# A helical minibinder against a Duganella YbhB/YbcL family protein

The binder covers a patch of strands and neighboring loops on a YbhB/YbcL family Raf kinase inhibitor-like protein from Duganella. This surface mixes acidic side chains with isoleucines, histidines, an arginine and a tyrosine. The starting design, 65 residues long, lays two helices across it.

Target sequence: MKLTSDSFREHGPIPAAGSPQLSWSEAPAGTASLALVCMDADAPAGGGDVFHWCVADLPPALAAIAADAPEGELRQGRNDFGGIGYHAPSLAPGQTHHYIFRIYALDVARLELSDGFTGADLLNAIYGHIVDEAQLIGAYTRT

Starting design: MEELRAIERRYRKIMRAYQRYYERAKKAGDTELAEQYERYMERRKREYRKELAAAAAEEELERRQ

This is the structural model for those sequences.
């Protein structure tokens, strides 16, 4: 698989607000759904993952998400900032963090997740079902 | 078994890519970027262990049915 963006390049600056545009290709034959996450790779919170975005049950024919993804069209979970959907970078002035955007191709059509599922819930639900993945890492510096 | 090998192949590819970026950063003297790729590799090792454990548990449940 490949993951690209019209909004940023590998290690390039991600948008200050709103979710970036994402495109993926080359999902394996037999892909029944996709999942997407955004994680802060540099977050110090207990050494665990900090999820800015978790999306489940993307249709296998879908190949892109537009920038500023609306809440109501995707099966979005609770980010680690308490909201549903994407949370933009929240850093102190002068800090730079890296954000991992990752797409997973899955061999199941639907994940057994509660409303308000977390990124951790999503990852636990897809383990054992991942047939391929791709990622794109961006940066953000708070000025 | 074939599932477990597919997981291993996928993670081996991921780790080779991170190792290349790590070595490139070291050669360029970019210590901060090299340390970032070390952290990315450690994160992926944890993910790999979790994914293997989930696949093994699912296989065990299937055997009991």
């Amino acid at each position: 698989m490949k993951l690209t963006s019209d909004s940023f390049r590998e290690h390039g600056p991600i948008p200050a607000a709103g979710s970036p545009q994402l495109s993926w290709s080359e999902a394996p034959a037999g892909t029944a759904s996709l999942a997407l996450v955004c994680m802060d790779a540099d977050a110090p919170a207990g050494g665990g993952d900090v999820f800015h975005w978790c999306v489940a049950d993307l249709p296998p024919a879908l190949a892109a998400i537009a920038a500023d993804a609306p809440e109501g069209e995707l099966r979005q979970g609770r980010n680690d900032f308490g909201g549903i959907g994407y949370h933009a970078p929240s850093l102190a002035p002068g800090q730079t963090h890296h954000y991992i955007f990752r797409i997973y191709a899955l061999d199941v059509a639907r994940l057994e997740l509660s409303d308000g599922f977390t990124g951790a819930d999503l990852l636990n639900a897809i383990y054992g079902h991942i047939v391929d993945e791709a990622q794109l890492i961006g940066a953000y510096t708070r000025t | 078994m074939e599932e477990l090998r597919a997981i291993e192949r996928r993670y081996r590819k991921i780790m080779r890519a991170y190792q290349r970026y790590y070595e490139r950063a070291k050669k360029a003297g970019d210590t901060e970027l090299a340390e970032q790729y070390e952290r990315y590799m450690e994160r992926r090792k944890r993910e790999y262990r979790k994914e293997l454990a989930a696949a093994a548990a699912e296989e065990e449940l299937e055997r009991r049915q």

All structures here are modeled, so every effect on binding is a prediction rather than a measurement. Each variant is built on the best design so far, initially the starting design, and substitutions always refer to the binder.

## The tyrosines and their neighbors

Introducing Y37F+E51K is predicted to lower binding sharply. In the starting design, binder Tyr37 lies against target His11 and hydrogen-bonds to it, while binder Glu51 rests on target Tyr127. The variant removes a hydroxyl and reverses a charge. It cannot be placed reliably on the target, and either substitution could be responsible.

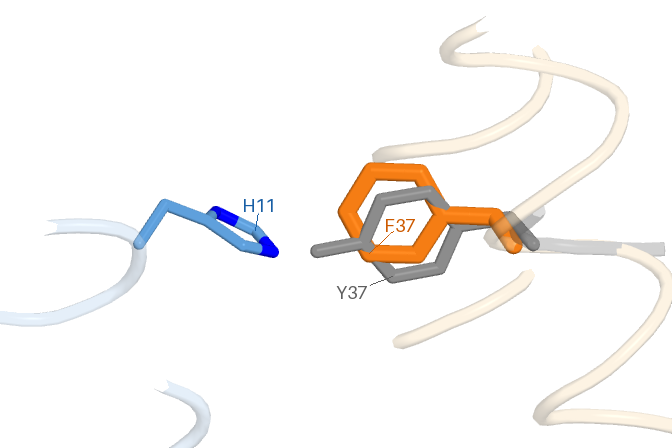
Y37F beside target His11, overlaid on the earlier pose, with the old side chain gray, the new one orange and the target blue. Here and below, any dashes link polar atoms that lie close in one sampled model; the text counts only contacts that most of the models share.

In simulations of the complex, the Y18F+R43M variant is predicted to bind less favorably than the starting design. Binder Tyr18 hydrogen-bonds to target Gln135, which phenylalanine only grazes. Binder Arg43 bonds to the backbone of target Ala41 and forms a salt bridge with target Asp49, whereas methionine settles against target Ile100. The new nonpolar contact apparently does not repay the lost polar ones.

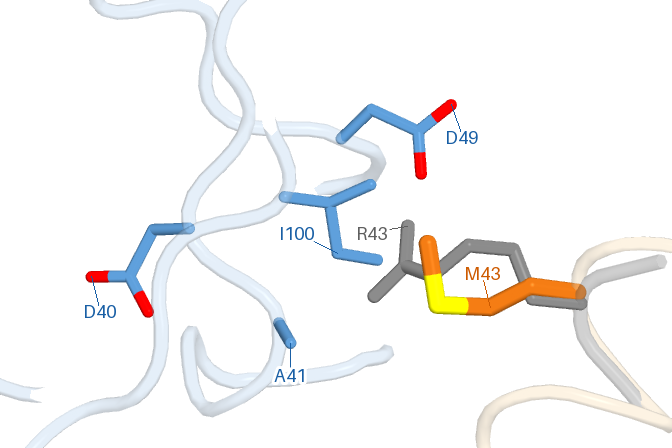
R43M with target Asp40, Ala41, Asp49 and Ile100.

For Y40S+R46K, the computed effect is strongly unfavorable for binding. Binder Tyr40 covers target Ala41 and Ile137, while binder Arg46 hardly reaches target Gly47. Serine is too small to cover the same nonpolar patch, which makes it the likelier cause, though no dependable model of the complex emerges to support this.

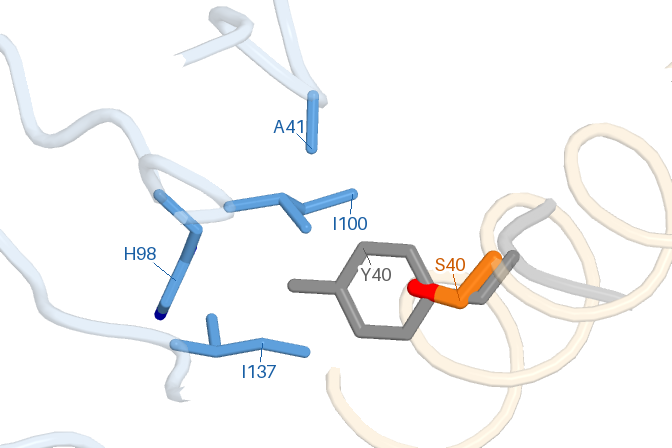
Y40S overlaid on the earlier pose, with target Ala41, His98, Ile100 and Ile137.

## The target surface from Tyr127 to Gln135

A6R+I14T likely makes a tighter binder than the starting design, according to the models. Binder Ile14 presses against target Glu133, and the smaller threonine only brushes that residue and target Gln135. A polar side chain may suit these neighbors better. Neither alanine nor arginine at binder position 6 makes a lasting contact in this comparison.

Elsewhere, binder Arg10, Gln36 and Tyr40 gain hydrogen bonds to the target's Ile130 backbone, Asp42 and His11, respectively, and binder Arg44 stops leaning on target Arg102. The credit cannot be divided between the substitutions, and both are carried forward.

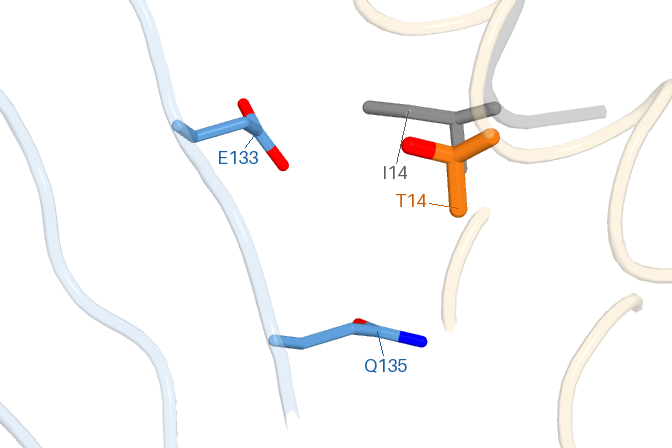
I14T with target Glu133 and Gln135.

The R10V+E47L change is predicted to hurt binding badly. Binder Arg10 lies along target Ile130, Asp132 and Glu133, bonding to the Ile130 backbone and pairing with Glu133. Binder Glu47 forms a salt bridge with target Arg102. Nonpolar replacements remove charge pairing from both helices at once, and with the variant's placement uncertain, the cost of each is unknown.

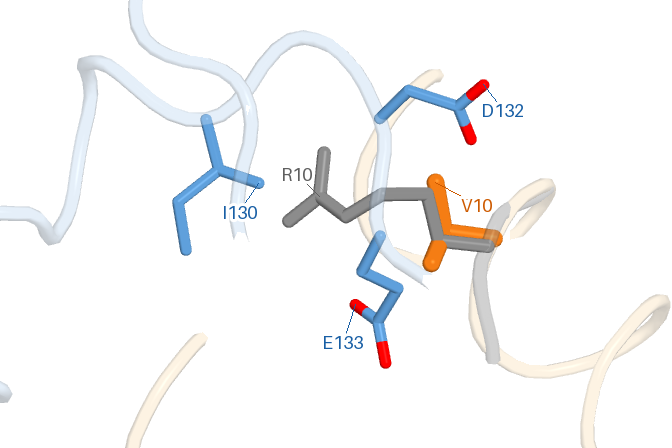
R10V overlaid on the earlier pose, with target Ile130, Asp132 and Glu133.

It seems from the modeling that the L33F+E51R variant binds far less strongly than the best design so far. Binder Leu33 skims target His11, and binder Glu51 lies against target Tyr127. Both replacements are bulkier, and arginine reverses a charge. Crowding or repulsion is conceivable, but there is no trustworthy arrangement from which to judge.

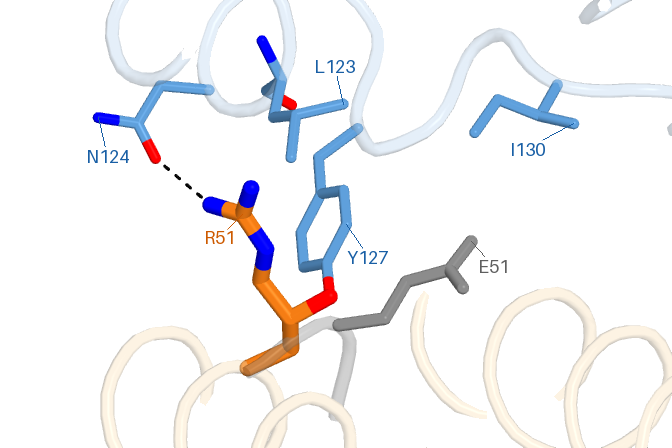
E51R with target Leu123, Asn124, Tyr127 and Ile130.

Introducing R10V+E58L is expected to raise binding. Binder Val10 stays against target Asp132 and Glu133 but gives up arginine's salt bridge and backbone hydrogen bond. Binder Arg6 now engages, pairing with target Asp107 and bonding to the backbone of target Gly128 and Ile130. Binder position 58 has no persistent contact before or after. Binder Tyr18 loses its hydrogen bond to target Gln135, and binder Lys50 its salt bridge to target Asp49.

The shorter valine plausibly makes room for Arg6 to reach the loop. Its acceptance here also suggests that E47L is the liability in R10V+E47L. Both R10V and E58L join the best design so far.

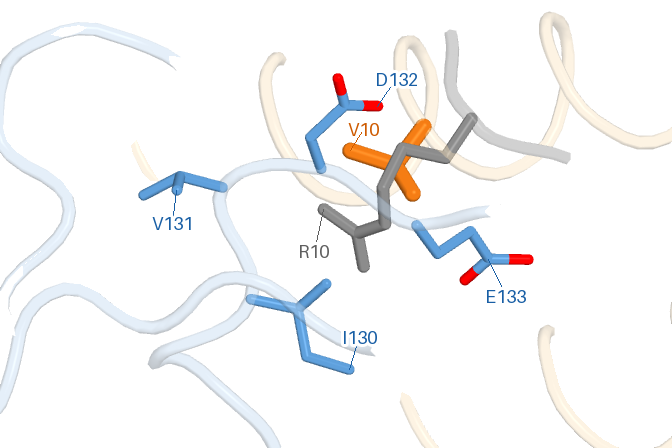
R10V with target Ile130, Val131, Asp132 and Glu133.

## Around target Asp42 and His98

In simulations, the Q36L+E59D variant is predicted to bind less favorably than the best design so far. Binder Gln36 touches target His11 and His98 and hydrogen-bonds to target Asp42 and His98. Leucine keeps only the packing against His98. Binder position 59 makes no stable contact either way, so the missing amide is the more plausible cause. Nearby tyrosines also shift partners, with binder Tyr37 gaining a hydrogen bond to target His11 as binder Tyr40 loses its own.

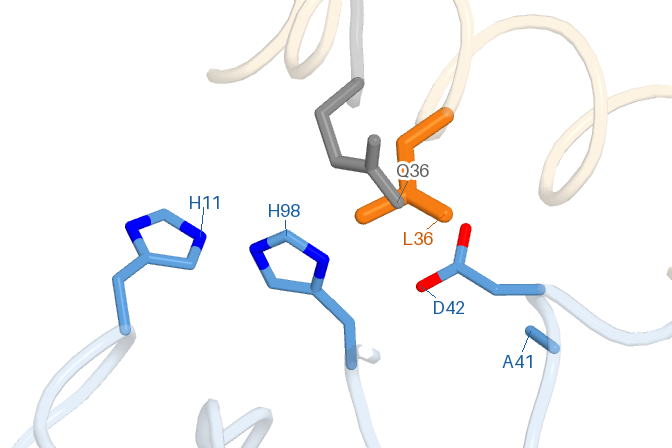
Q36L with target His11, Ala41, Asp42 and His98.

The predicted effect of R12N+Q36L is very unfavorable for binding. Leucine again forfeits glutamine's hydrogen bonds, and binder Tyr40 loses its bond to target His11 and its packing against target His98. A salt bridge gained between binder Arg39 and target Asp42 appears insufficient. Binder position 12 has no regular partner on the target, so its contacts do not explain why this drop exceeds the previous one.

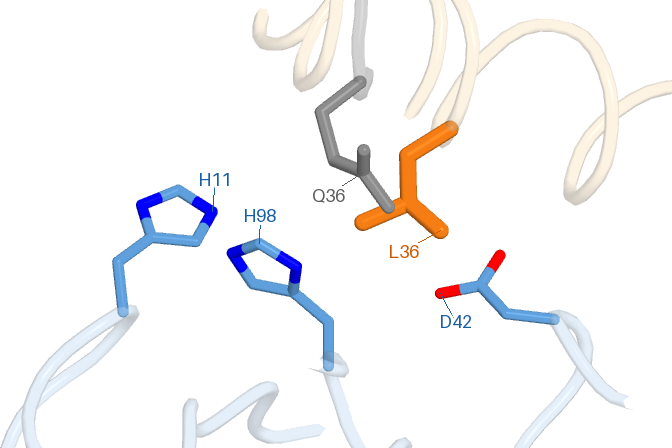
Q36L with target His11, Asp42 and His98.

## The Gly128 loop and the central strands

By prediction, R6Q+R43W likely makes a much looser binder than the best design so far. Binder Arg6 holds target Asp107 and the Gly128 loop, while binder Arg43 pairs with target Asp49 and bonds to the backbone of target Asp40 and Ala41. Neither neutral replacement can form a salt bridge. The variant finds no convincing position, and either loss might account for that.

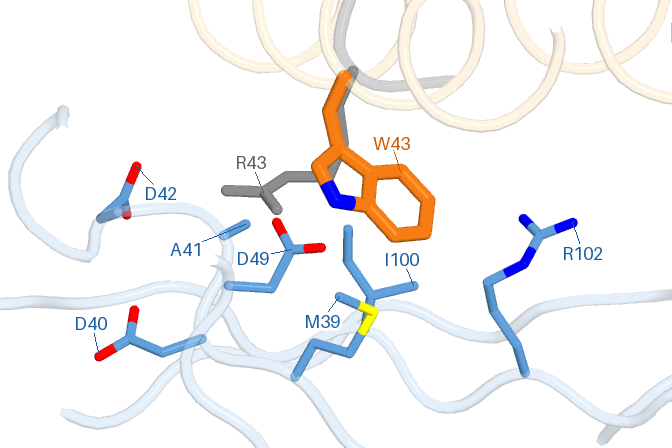
R43W with target Met39, Asp40, Ala41, Asp42, Asp49, Ile100 and Arg102.

The Y18W+R49E change greatly hurts computed binding. In the best design so far, binder Tyr18 hydrogen-bonds to target Arg102 and sits against target Gln135 and Ile137. Tryptophan retains only the Gln135 contact, suggesting that a larger ring without a hydroxyl fits poorly. Binder position 49 stays out of steady contact, although its charge reversal could also matter near this acidic surface.

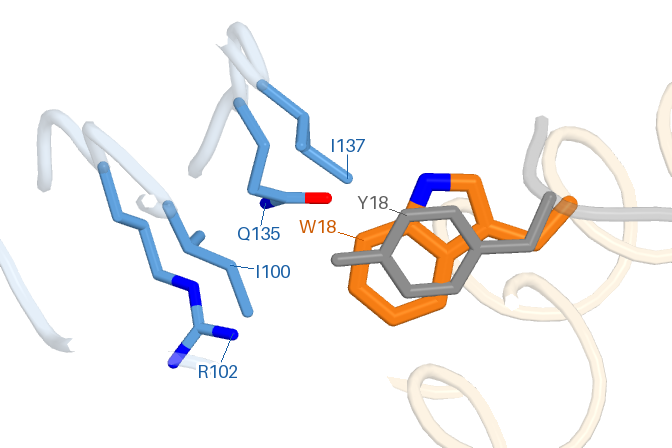
Y18W with target Ile100, Arg102, Gln135 and Ile137.

The modeled R6A+L58E variant seems to bind far less strongly than the best design so far. Alanine cannot reproduce the bonds from binder Arg6 to target Asp107, Gly128 and Ile130. The binder adopts a different pose, with its Ala6 against target His98. Binder position 58 still lacks a stable partner, which points to the lost arginine without isolating it.

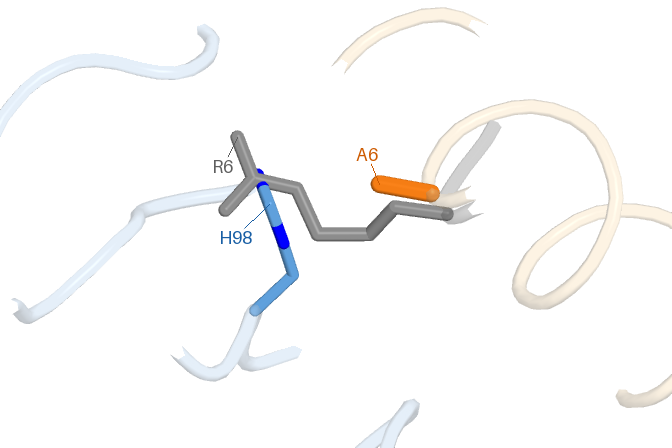
R6A with target His98, the earlier binder overlaid on the variant's pose.

Introducing R6F+V10D is predicted to lower binding steeply. Phenylalanine offers neither the charge nor the hydrogen-bond donors of binder Arg6. Aspartate puts a negative charge where binder Val10 meets target Asp132 and Glu133. Both look chemically mismatched, but the complex is too uncertain to show new contacts.

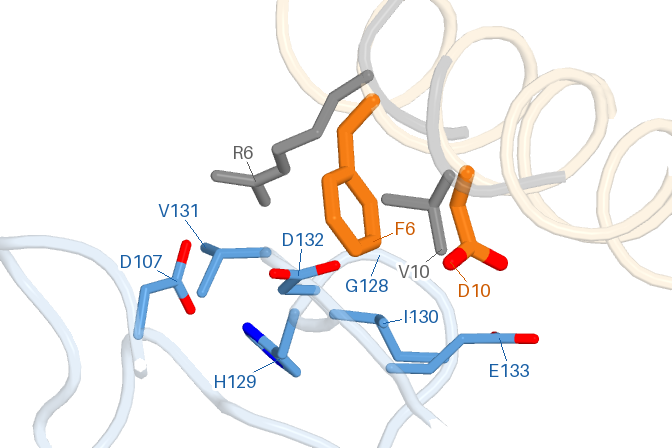
R6F+V10D overlaid on the earlier pose, with target Asp107 and Gly128 through Glu133.

## Along the binder's second helix

In simulations, the Q36L+Y37N variant is computed to bind much less favorably than the best design so far. Binder Leu36 again touches only target His98. Binder Tyr37 hydrogen-bonds to target Glu10 and rests on target His11, but the shorter asparagine holds neither. Binder Leu33 also leaves that histidine, and binder Tyr40 loses its bond to it. Gains elsewhere, including a bond from binder Lys13 to the backbone of target Glu133, apparently fail to compensate.

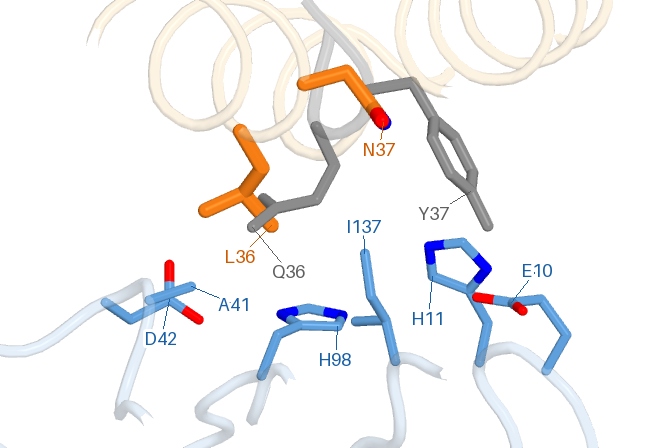
Q36L+Y37N with target Glu10, His11, Ala41, Asp42, His98 and Ile137.

For R6K+Y40F, the expected effect is strongly unfavorable for binding. Binder Lys6 keeps the salt bridge to target Asp107 but loses the backbone bonds to target Gly128 and Ile130 and the contact with target Val131. Binder Phe40 still covers target Ala41 and Ile137 but no longer engages target His11 or His98. Binder Gln36 and Arg43 also lose hydrogen bonds. Preserving charge and aromaticity thus seems insufficient, with arginine's branched head, tyrosine's hydroxyl or both supplying something more.

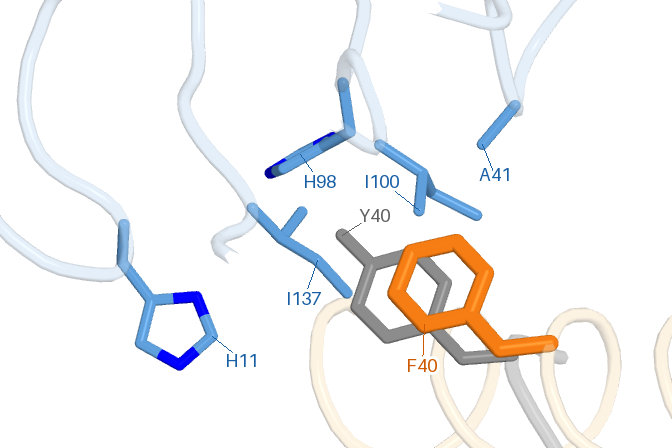
Y40F with target His11, Ala41, His98, Ile100 and Ile137.

The models suggest that E47D+E51M makes a far looser binder than the best design so far. Binder Glu47 pairs with target Arg102 while lying near the like charge of target Asp49. The shorter aspartate may keep the repulsion yet reach its partner less well. Methionine removes the charge of binder Glu51 beside target Tyr127. Without a reliable pose, these effects cannot be told apart.

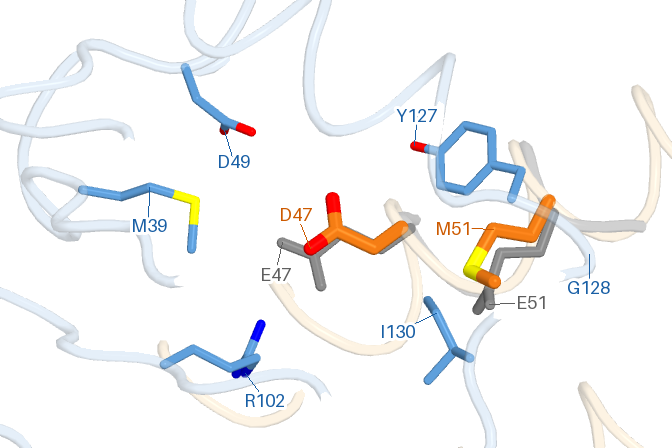
E47D+E51M overlaid on the earlier pose, with target Met39, Asp49, Arg102, Tyr127, Gly128 and Ile130.

## The whole interface

The best design overall carries A6R+R10V+I14T+E58L. It is predicted to bind far better than the starting design, and its interface is modeled with confidence.

Final design: MEELRRIERVYRKTMRAYQRYYERAKKAGDTELAEQYERYMERRKREYRKELAAAAALEELERRQ

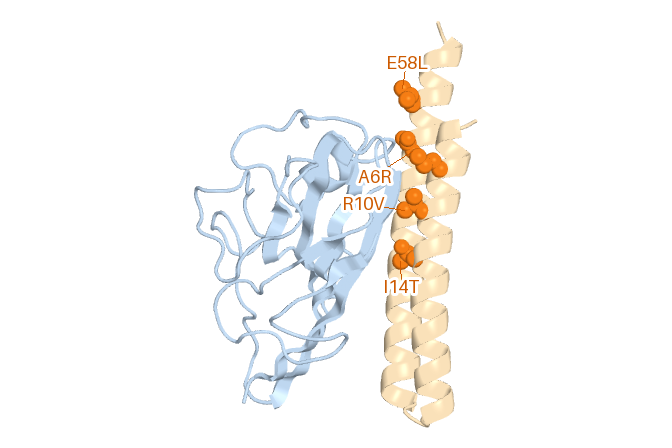
The final complex, with the target pale blue, the binder pale orange and side chains that differ from the start as orange spheres.

On the binder's first helix, the predictions favor Arg6, which reaches both target Asp107 and the nearby loop backbone, together with a compact, uncharged Val10. Binder Thr14 and Tyr18 offer hydroxyls to target Glu133 and Arg102, respectively.

On the second helix, they favor an amide at position 36 for target Asp42 and His98, and tyrosines at 37 and 40 around target His11. They also favor arginine at 43 for target Asp49 and glutamate at 47 for target Arg102. Binder Glu51 is worth retaining beside target Tyr127, whereas binder Leu58 has no evident interface role.

Because substitutions come in pairs, these preferences are inferences. The predictions argue against an acid at binder position 10, smaller side chains at 37 or 40, and replacements at 6, 18, 36, 43 or 47 that sacrifice hydrogen bonding or charge pairing, even when they look conservative.